Client: The target is a PadR family transcriptional regulator from Eubacteriales, and the site spans helices, strands and a loop. The binder is a 93-residue minibinder.

Target sequence: MANPKYGRHLPAFILLFLTKGSTYGSALLNRMKEEMPYNFSDGPAVYRALNELEKEEAVIAQWDTSAKGAAKKCYTITDKGMMMLTEFRKELDQLKKNMEYFLSEFDKIEDREENQ

Starting binder: SNYVTISKKEKKEVAKLKGEDRVNLIMKIFSNKGVIKNLSKKAKRELRNVLRKVVKSKDPGDAQYYADQLADLPEYKGALQIVNQVIQYLYGQ

How do they meet?

Consultant: The structures and outcomes I describe are computed predictions, plausible but not verified by measurement. The binder's helix 4 lies against target G43, P44, Y47 and R48, while its helix 5 reaches target W63 and A70. Each mutant is made from, and compared with, the best design so far, which I call the baseline.

Client: Binder D59, in a loop, rests on target R48 near the like-charged E52, and binder G61, in helix 4, grazes target Y47, R48 and N51. Would D59G with G61F help or hurt the predicted interaction?

Consultant: Hurt, so the baseline stays. The mutant has no reliable placement on the target. Phenylalanine may crowd the interface, or glycine may give up the contact with target R48, but the two effects cannot be separated.

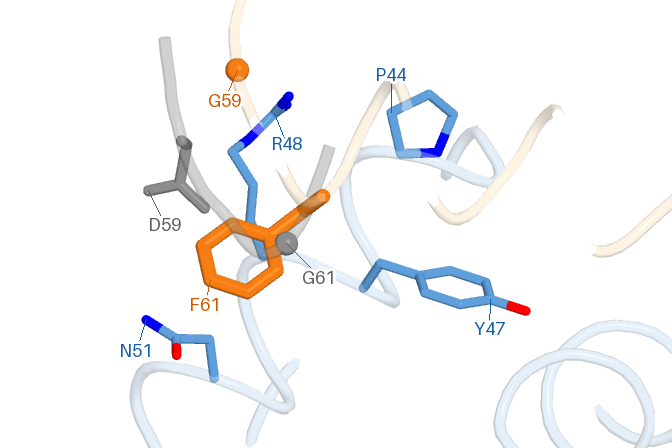
Binder D59G and G61F, with old side chains in gray, new ones in orange, and target P44, Y47, R48 and N51 in blue. Only one of the repeated predictions is pictured each time, with dashes for its possible hydrogen bonds; the description keeps to bonds found in a majority of the models.

Client: Binder D68, in helix 4, lies against target Y47 and hydrogen-bonds to it. Is it true, as my colleague thinks, that D68T binds more poorly than the baseline?

Consultant: Yes, the prediction agrees with your colleague. The binding geometry becomes uncertain. Threonine is uncharged and branches close to the backbone, so it probably cannot meet the tyrosine hydroxyl as a carboxylate does.

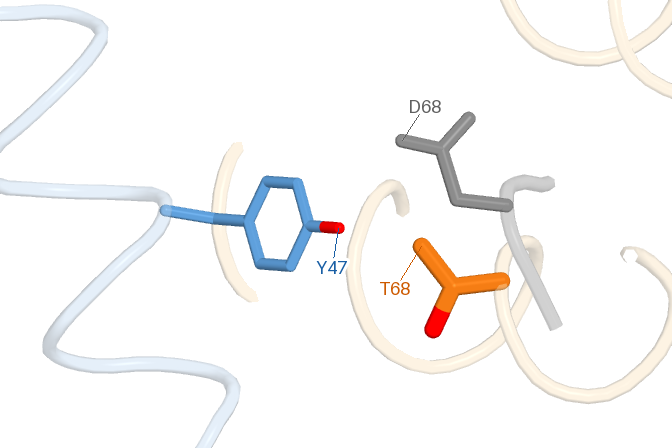
Binder D68T beside target Y47.

Client: Binder G61 only brushes target Y47, R48 and N51. How does G61N alone alter recognition of the target?

Consultant: Predicted recognition worsens, and no dependable arrangement emerges. Glycine has no side chain, which may let helix 4 approach the target more closely than asparagine allows.

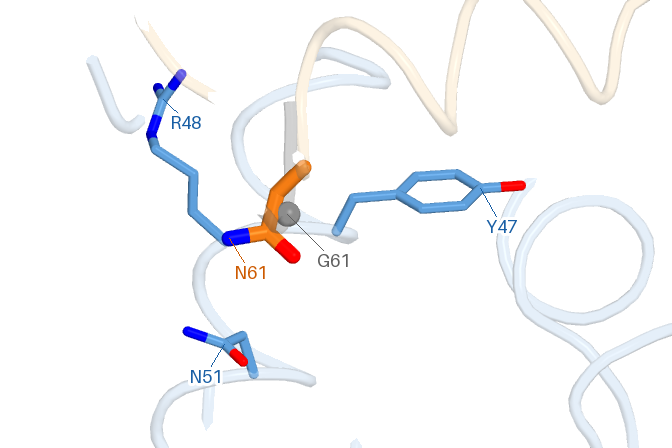
Binder G61N with target Y47, R48 and N51.

Client: Assume D68Y replaces the binder aspartate that hydrogen-bonds to target Y47. Is binding predicted to drop?

Consultant: Yes, it is predicted to drop. Two tyrosines can stack in principle, but there is no trustworthy pose to suggest it here. As with threonine, losing the compact, charged hydrogen-bond acceptor is a likely cost.

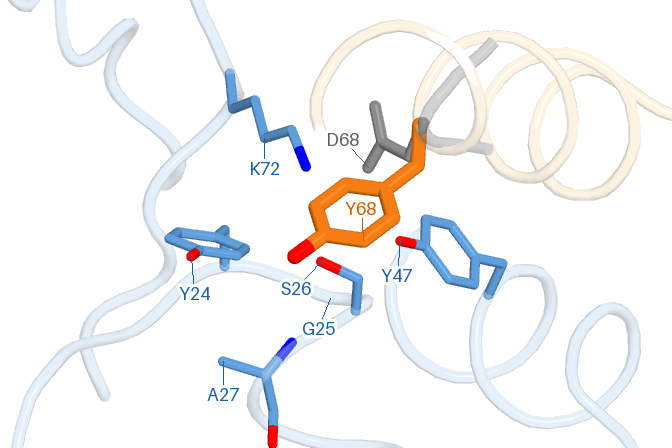
Binder D68Y laid onto the baseline's pose, near target Y24, S26, Y47 and K72.

Client: Binder Y65, in helix 4, covers target G43, P44 and Y47. What is your verdict on Y65L: tighter, looser or the same?

Consultant: Looser, in the model, with the new contacts unresolved. A broad aromatic ring probably suits this glycine and proline surface better than a smaller, branched leucine.

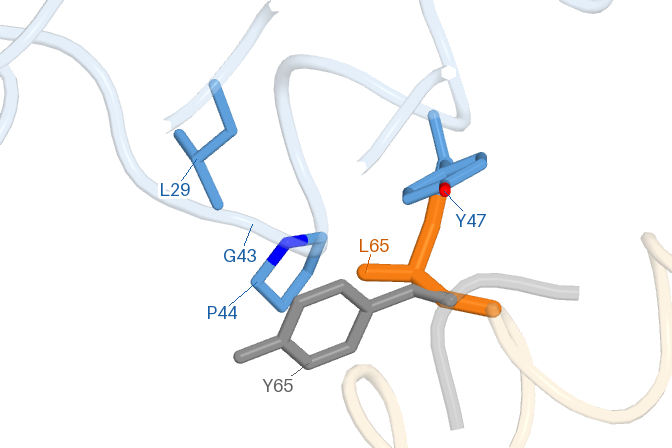
Binder Y65L with target L29, G43, P44 and Y47.

Client: Binder G61 skims target Y47, R48 and N51, while binder Y65 sits on target G43, P44 and Y47. Does G61L with Y65F strengthen binding?

Consultant: No, predicted binding gets weaker, and the starting design remains the baseline. The mutant cannot be placed with confidence. Phenylalanine keeps the ring, so added bulk at binder position 61 is my suspect, though the lost hydroxyl could also matter.

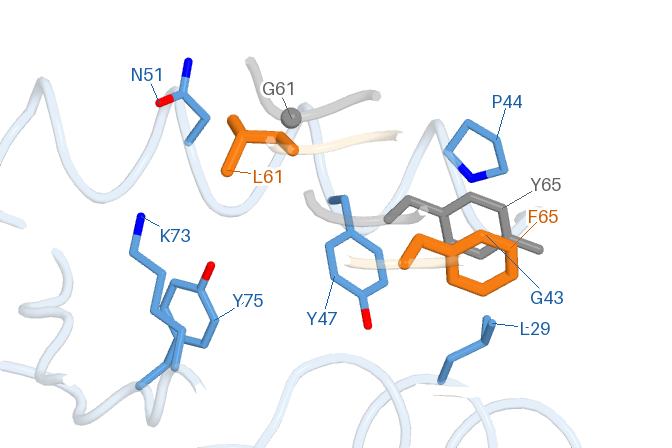
Binder G61L and Y65F with target G43, P44, Y47 and N51 among the surrounding residues.

Client: Binder L80, in helix 5, leans on A70 in the target's loop. Would L80M help or hurt?

Consultant: It is predicted to help, and this mutant becomes the baseline. The methionine itself only grazes target A71, and binder K77 leaves target A70. However, binder A71 now nestles against target A71 and K72, and binder D72 forms a salt bridge with target K72. The gain seems indirect: a flexible, unbranched side chain may let the neighboring binder loop settle onto the target.

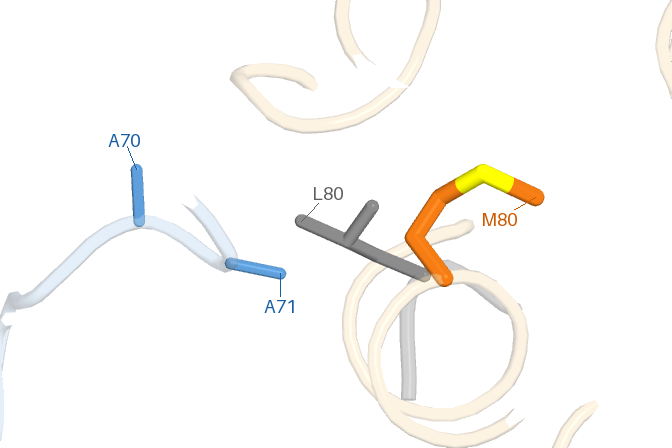
Binder L80M with target A70 and A71.

Client: In this baseline, binder G61 lightly touches target Y47 and R48. My colleague expects G61A to bind more poorly. Is that so?

Consultant: Yes, predicted binding is far poorer, and no clear pose remains. Alanine normally favors a helix more than glycine does, so the result suggests that there is no room for even a methyl group.

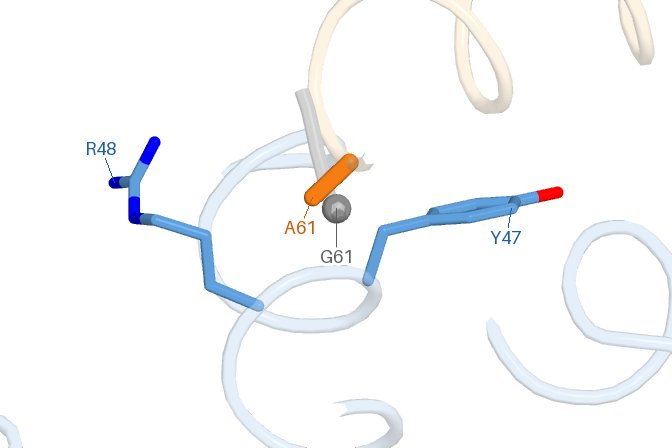
Binder G61A with target Y47 and R48.

Client: Binder Q81, in helix 5, makes only glancing contact with target A71. How does Q81L alter recognition?

Consultant: Predicted recognition is about unchanged, so the mutation is not carried forward. Leucine sits more fully against target A71, but that small hydrophobic contact apparently adds little.

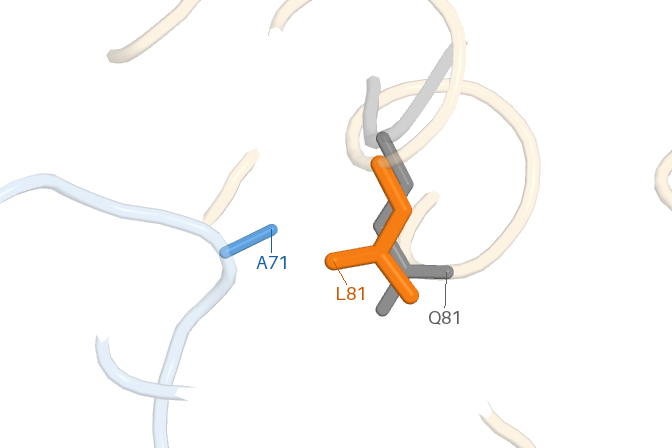
Binder Q81L beside target A71.

Client: The binder's own A71, in a loop, fits against target A71 and K72. If A71E is introduced, is binding predicted to drop?

Consultant: Yes, a drop is predicted. The glutamate finds no lasting partner, and the binder shifts. Binder D72 loses its salt bridge to target K72, instead resting against it and hydrogen-bonding to the backbone of target A70, which binder M80 now touches too. Despite the nearby lysine, this spot seems to prefer a small side chain to another acid.

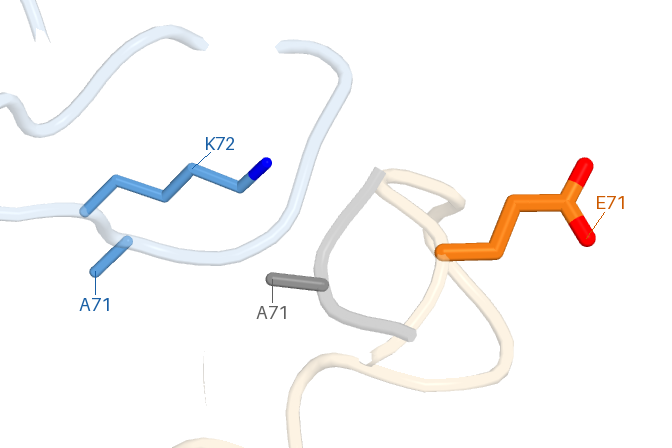
Binder A71E with target A71 and K72.

Client: Binder D72, in the same loop, makes that salt bridge with target K72. Is D72Q tighter, looser or the same?

Consultant: Much looser, by prediction, with no convincing placement on the target. Glutamine can hydrogen-bond but carries no charge, which suggests that the charge pair helps anchor this loop.

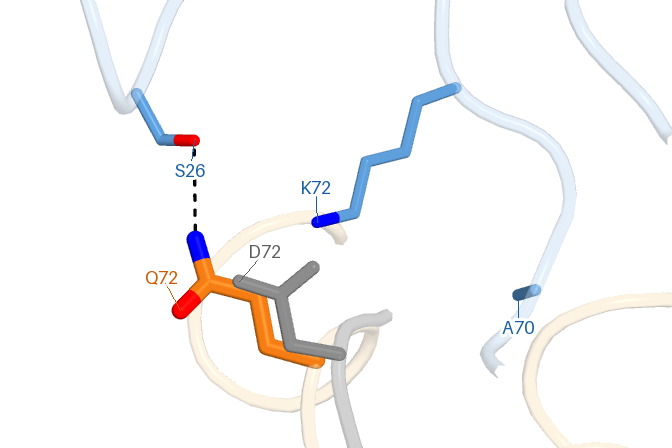
Binder D72Q with target S26, A70 and K72.

Client: Take binder A71 again, lying against target A71 and K72. Does the uncharged A71Q strengthen binding?

Consultant: No, modelled binding gets weaker. Glutamine makes no stable target contact, and the salt bridge from binder D72 to target K72 disappears again. Since a neutral and an acidic replacement both do this, size is a likelier cause than charge.

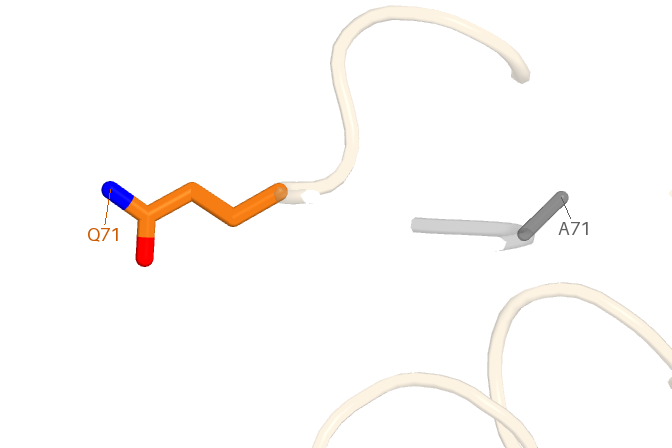
Binder A71Q, with the old binder laid onto the new pose and no target residue close enough to draw.

Client: Binder G61 sits just within reach of target Y47 and the positively charged R48. Would G61D help or hurt?

Consultant: It is predicted to hurt greatly. There is no credible pose, and so no evidence of a salt bridge to the arginine. Lack of space would explain this result along with the other replacements of this glycine.

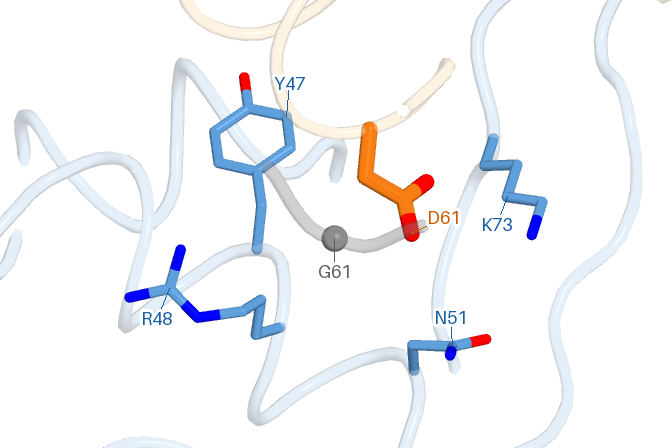
Binder G61D with target Y47, R48, N51 and K73.

Client: Binder N84, in helix 5, rests on target W63 and hydrogen-bonds to the backbone of target A71. Is my colleague justified in expecting poorer binding from N84V?

Consultant: Yes, according to the prediction. Valine still meets target W63, but the hydrogen bond is gone, and binder A71 loses touch with target A71. Giving up that hold on the target's loop, with nothing to replace it, is the probable cost.

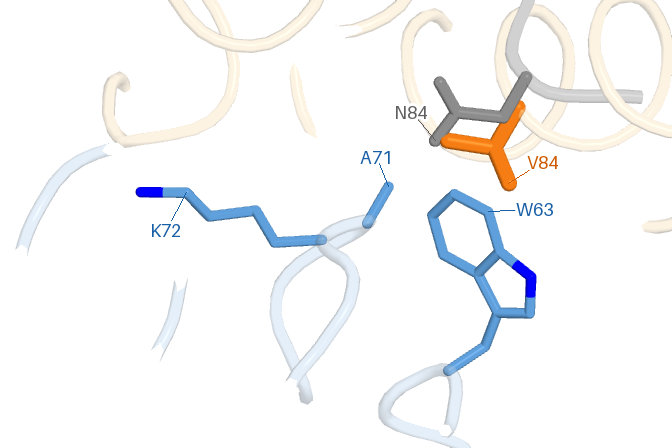
Binder N84V with target W63, A71 and K72.

Client: Binder D62, in helix 4, lies against target R48 and forms a salt bridge with it. How does D62E alter recognition?

Consultant: Predicted recognition improves, so D62E joins L80M in the baseline. The glutamate only brushes target P44, while binder D59 takes over the salt bridge to target R48. The longer side chain may let the acids arrange themselves better around the arginine, but the contacts do not clearly explain the gain.

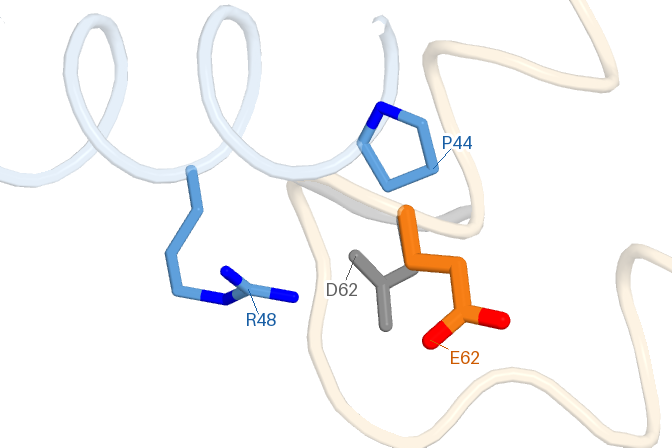
Binder D62E with target P44 and R48.

Client: Binder Q64, in helix 4, presses on target Y47, and binder D72 pairs with target K72. Assume Q64E and D72N come in together. Is binding predicted to drop?

Consultant: Yes, it is predicted to fall. Binder E64 keeps its contact with target Y47 and adds a hydrogen bond to target N51 and a salt bridge to target K73. Binder N72 holds target K72 by only a hydrogen bond. Losing that charge pair may outweigh the additions, although neither mutation is assessed alone.

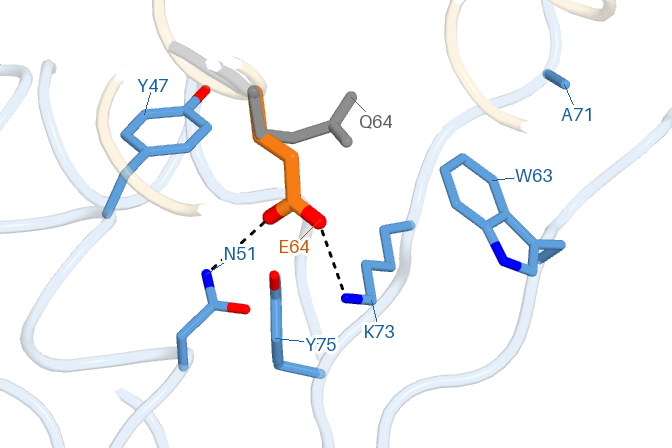
Binder Q64E with nearby target residues, including Y47, N51 and K73.

Client: Binder D72 bridges to target K72, and binder Q88, in helix 5, skims target W63. What is the verdict on D72A with Q88H?

Consultant: Looser predicted binding, so neither is kept. Binder A72 hardly reaches target G69, and the histidine has no consistent contact. Binder A71 gains a backbone hydrogen bond with target A70, and binder K77 moves from the backbone of target A67 to G69, but binder D68 and A71 both lose target K72. Releasing that lysine is a plausible cause, though Q88H may contribute.

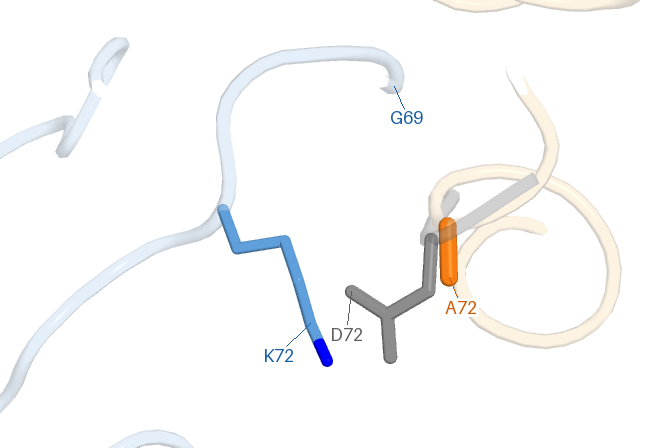
Binder D72A with target G69 and K72.

Client: Binder A67, in helix 4, has no regular target contact, while binder N84 touches target W63 and bonds to the backbone of target A71. Does A67R with N84L strengthen binding?

Consultant: Yes, it strengthens predicted binding, and both mutations enter the baseline. Leucine stays on target W63, and arginine now supplies a hydrogen bond to the backbone of target A71. Binder A71 gains a backbone hydrogen bond with target A70, binder E62 meets target R48, and binder K77 trades target A67 for G69. Binder D59 loses its salt bridge, and binder D68 its contact with target K72. The new pair may divide the asparagine's two jobs between them, but neither can be credited alone.

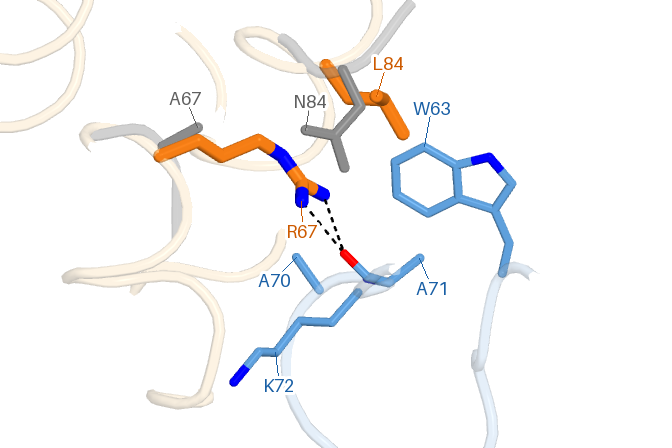
Binder A67R and N84L with target W63, A70, A71 and K72.

Client: Which design is best overall?

Consultant: The one carrying D62E, A67R, L80M and N84L. It is predicted to be far better than the start, with a confidently modelled interface.

Final binder: SNYVTISKKEKKEVAKLKGEDRVNLIMKIFSNKGVIKNLSKKAKRELRNVLRKVVKSKDPGEAQYYRDQLADLPEYKGAMQIVLQVIQYLYGQ

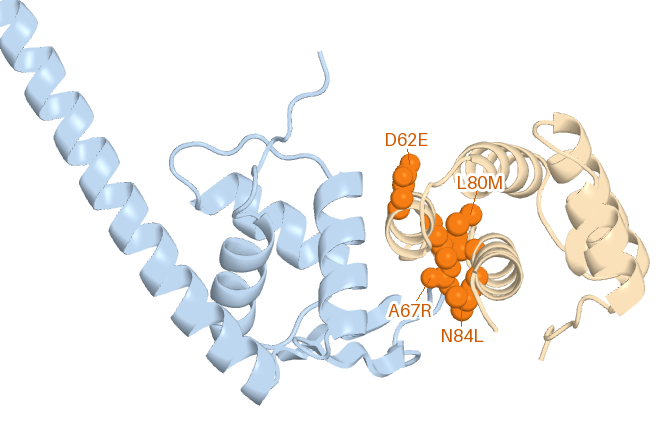
The whole final complex, with the target in pale blue, the binder in pale orange, and side chains that differ from the start as orange spheres.

Client: What does this target want from a binder?

Consultant: Against the target's helical surface, the predictions favor glycine at binder position 61, an aromatic Y65 over target G43, P44 and Y47, and binder D68 hydrogen-bonding to that same Y47, with binder Q64 alongside. Target R48 suits acidic neighbors: binder D59 and E62 both touch it in the final design, and E62 makes the salt bridge.

Around the target's loop and strands, they favor a small binder A71 and a negatively charged binder D72 for target K72, with methionine at binder position 80. They also favor covering target W63 while keeping a hydrogen bond to the backbone of target A71, as binder L84 and R67 do together.

The predictions argue against adding a side chain at binder position 61, enlarging 71, swapping the ring at 65 for leucine, removing the acid at 68 or 72, or giving up the hydrogen bond at 84 without a substitute.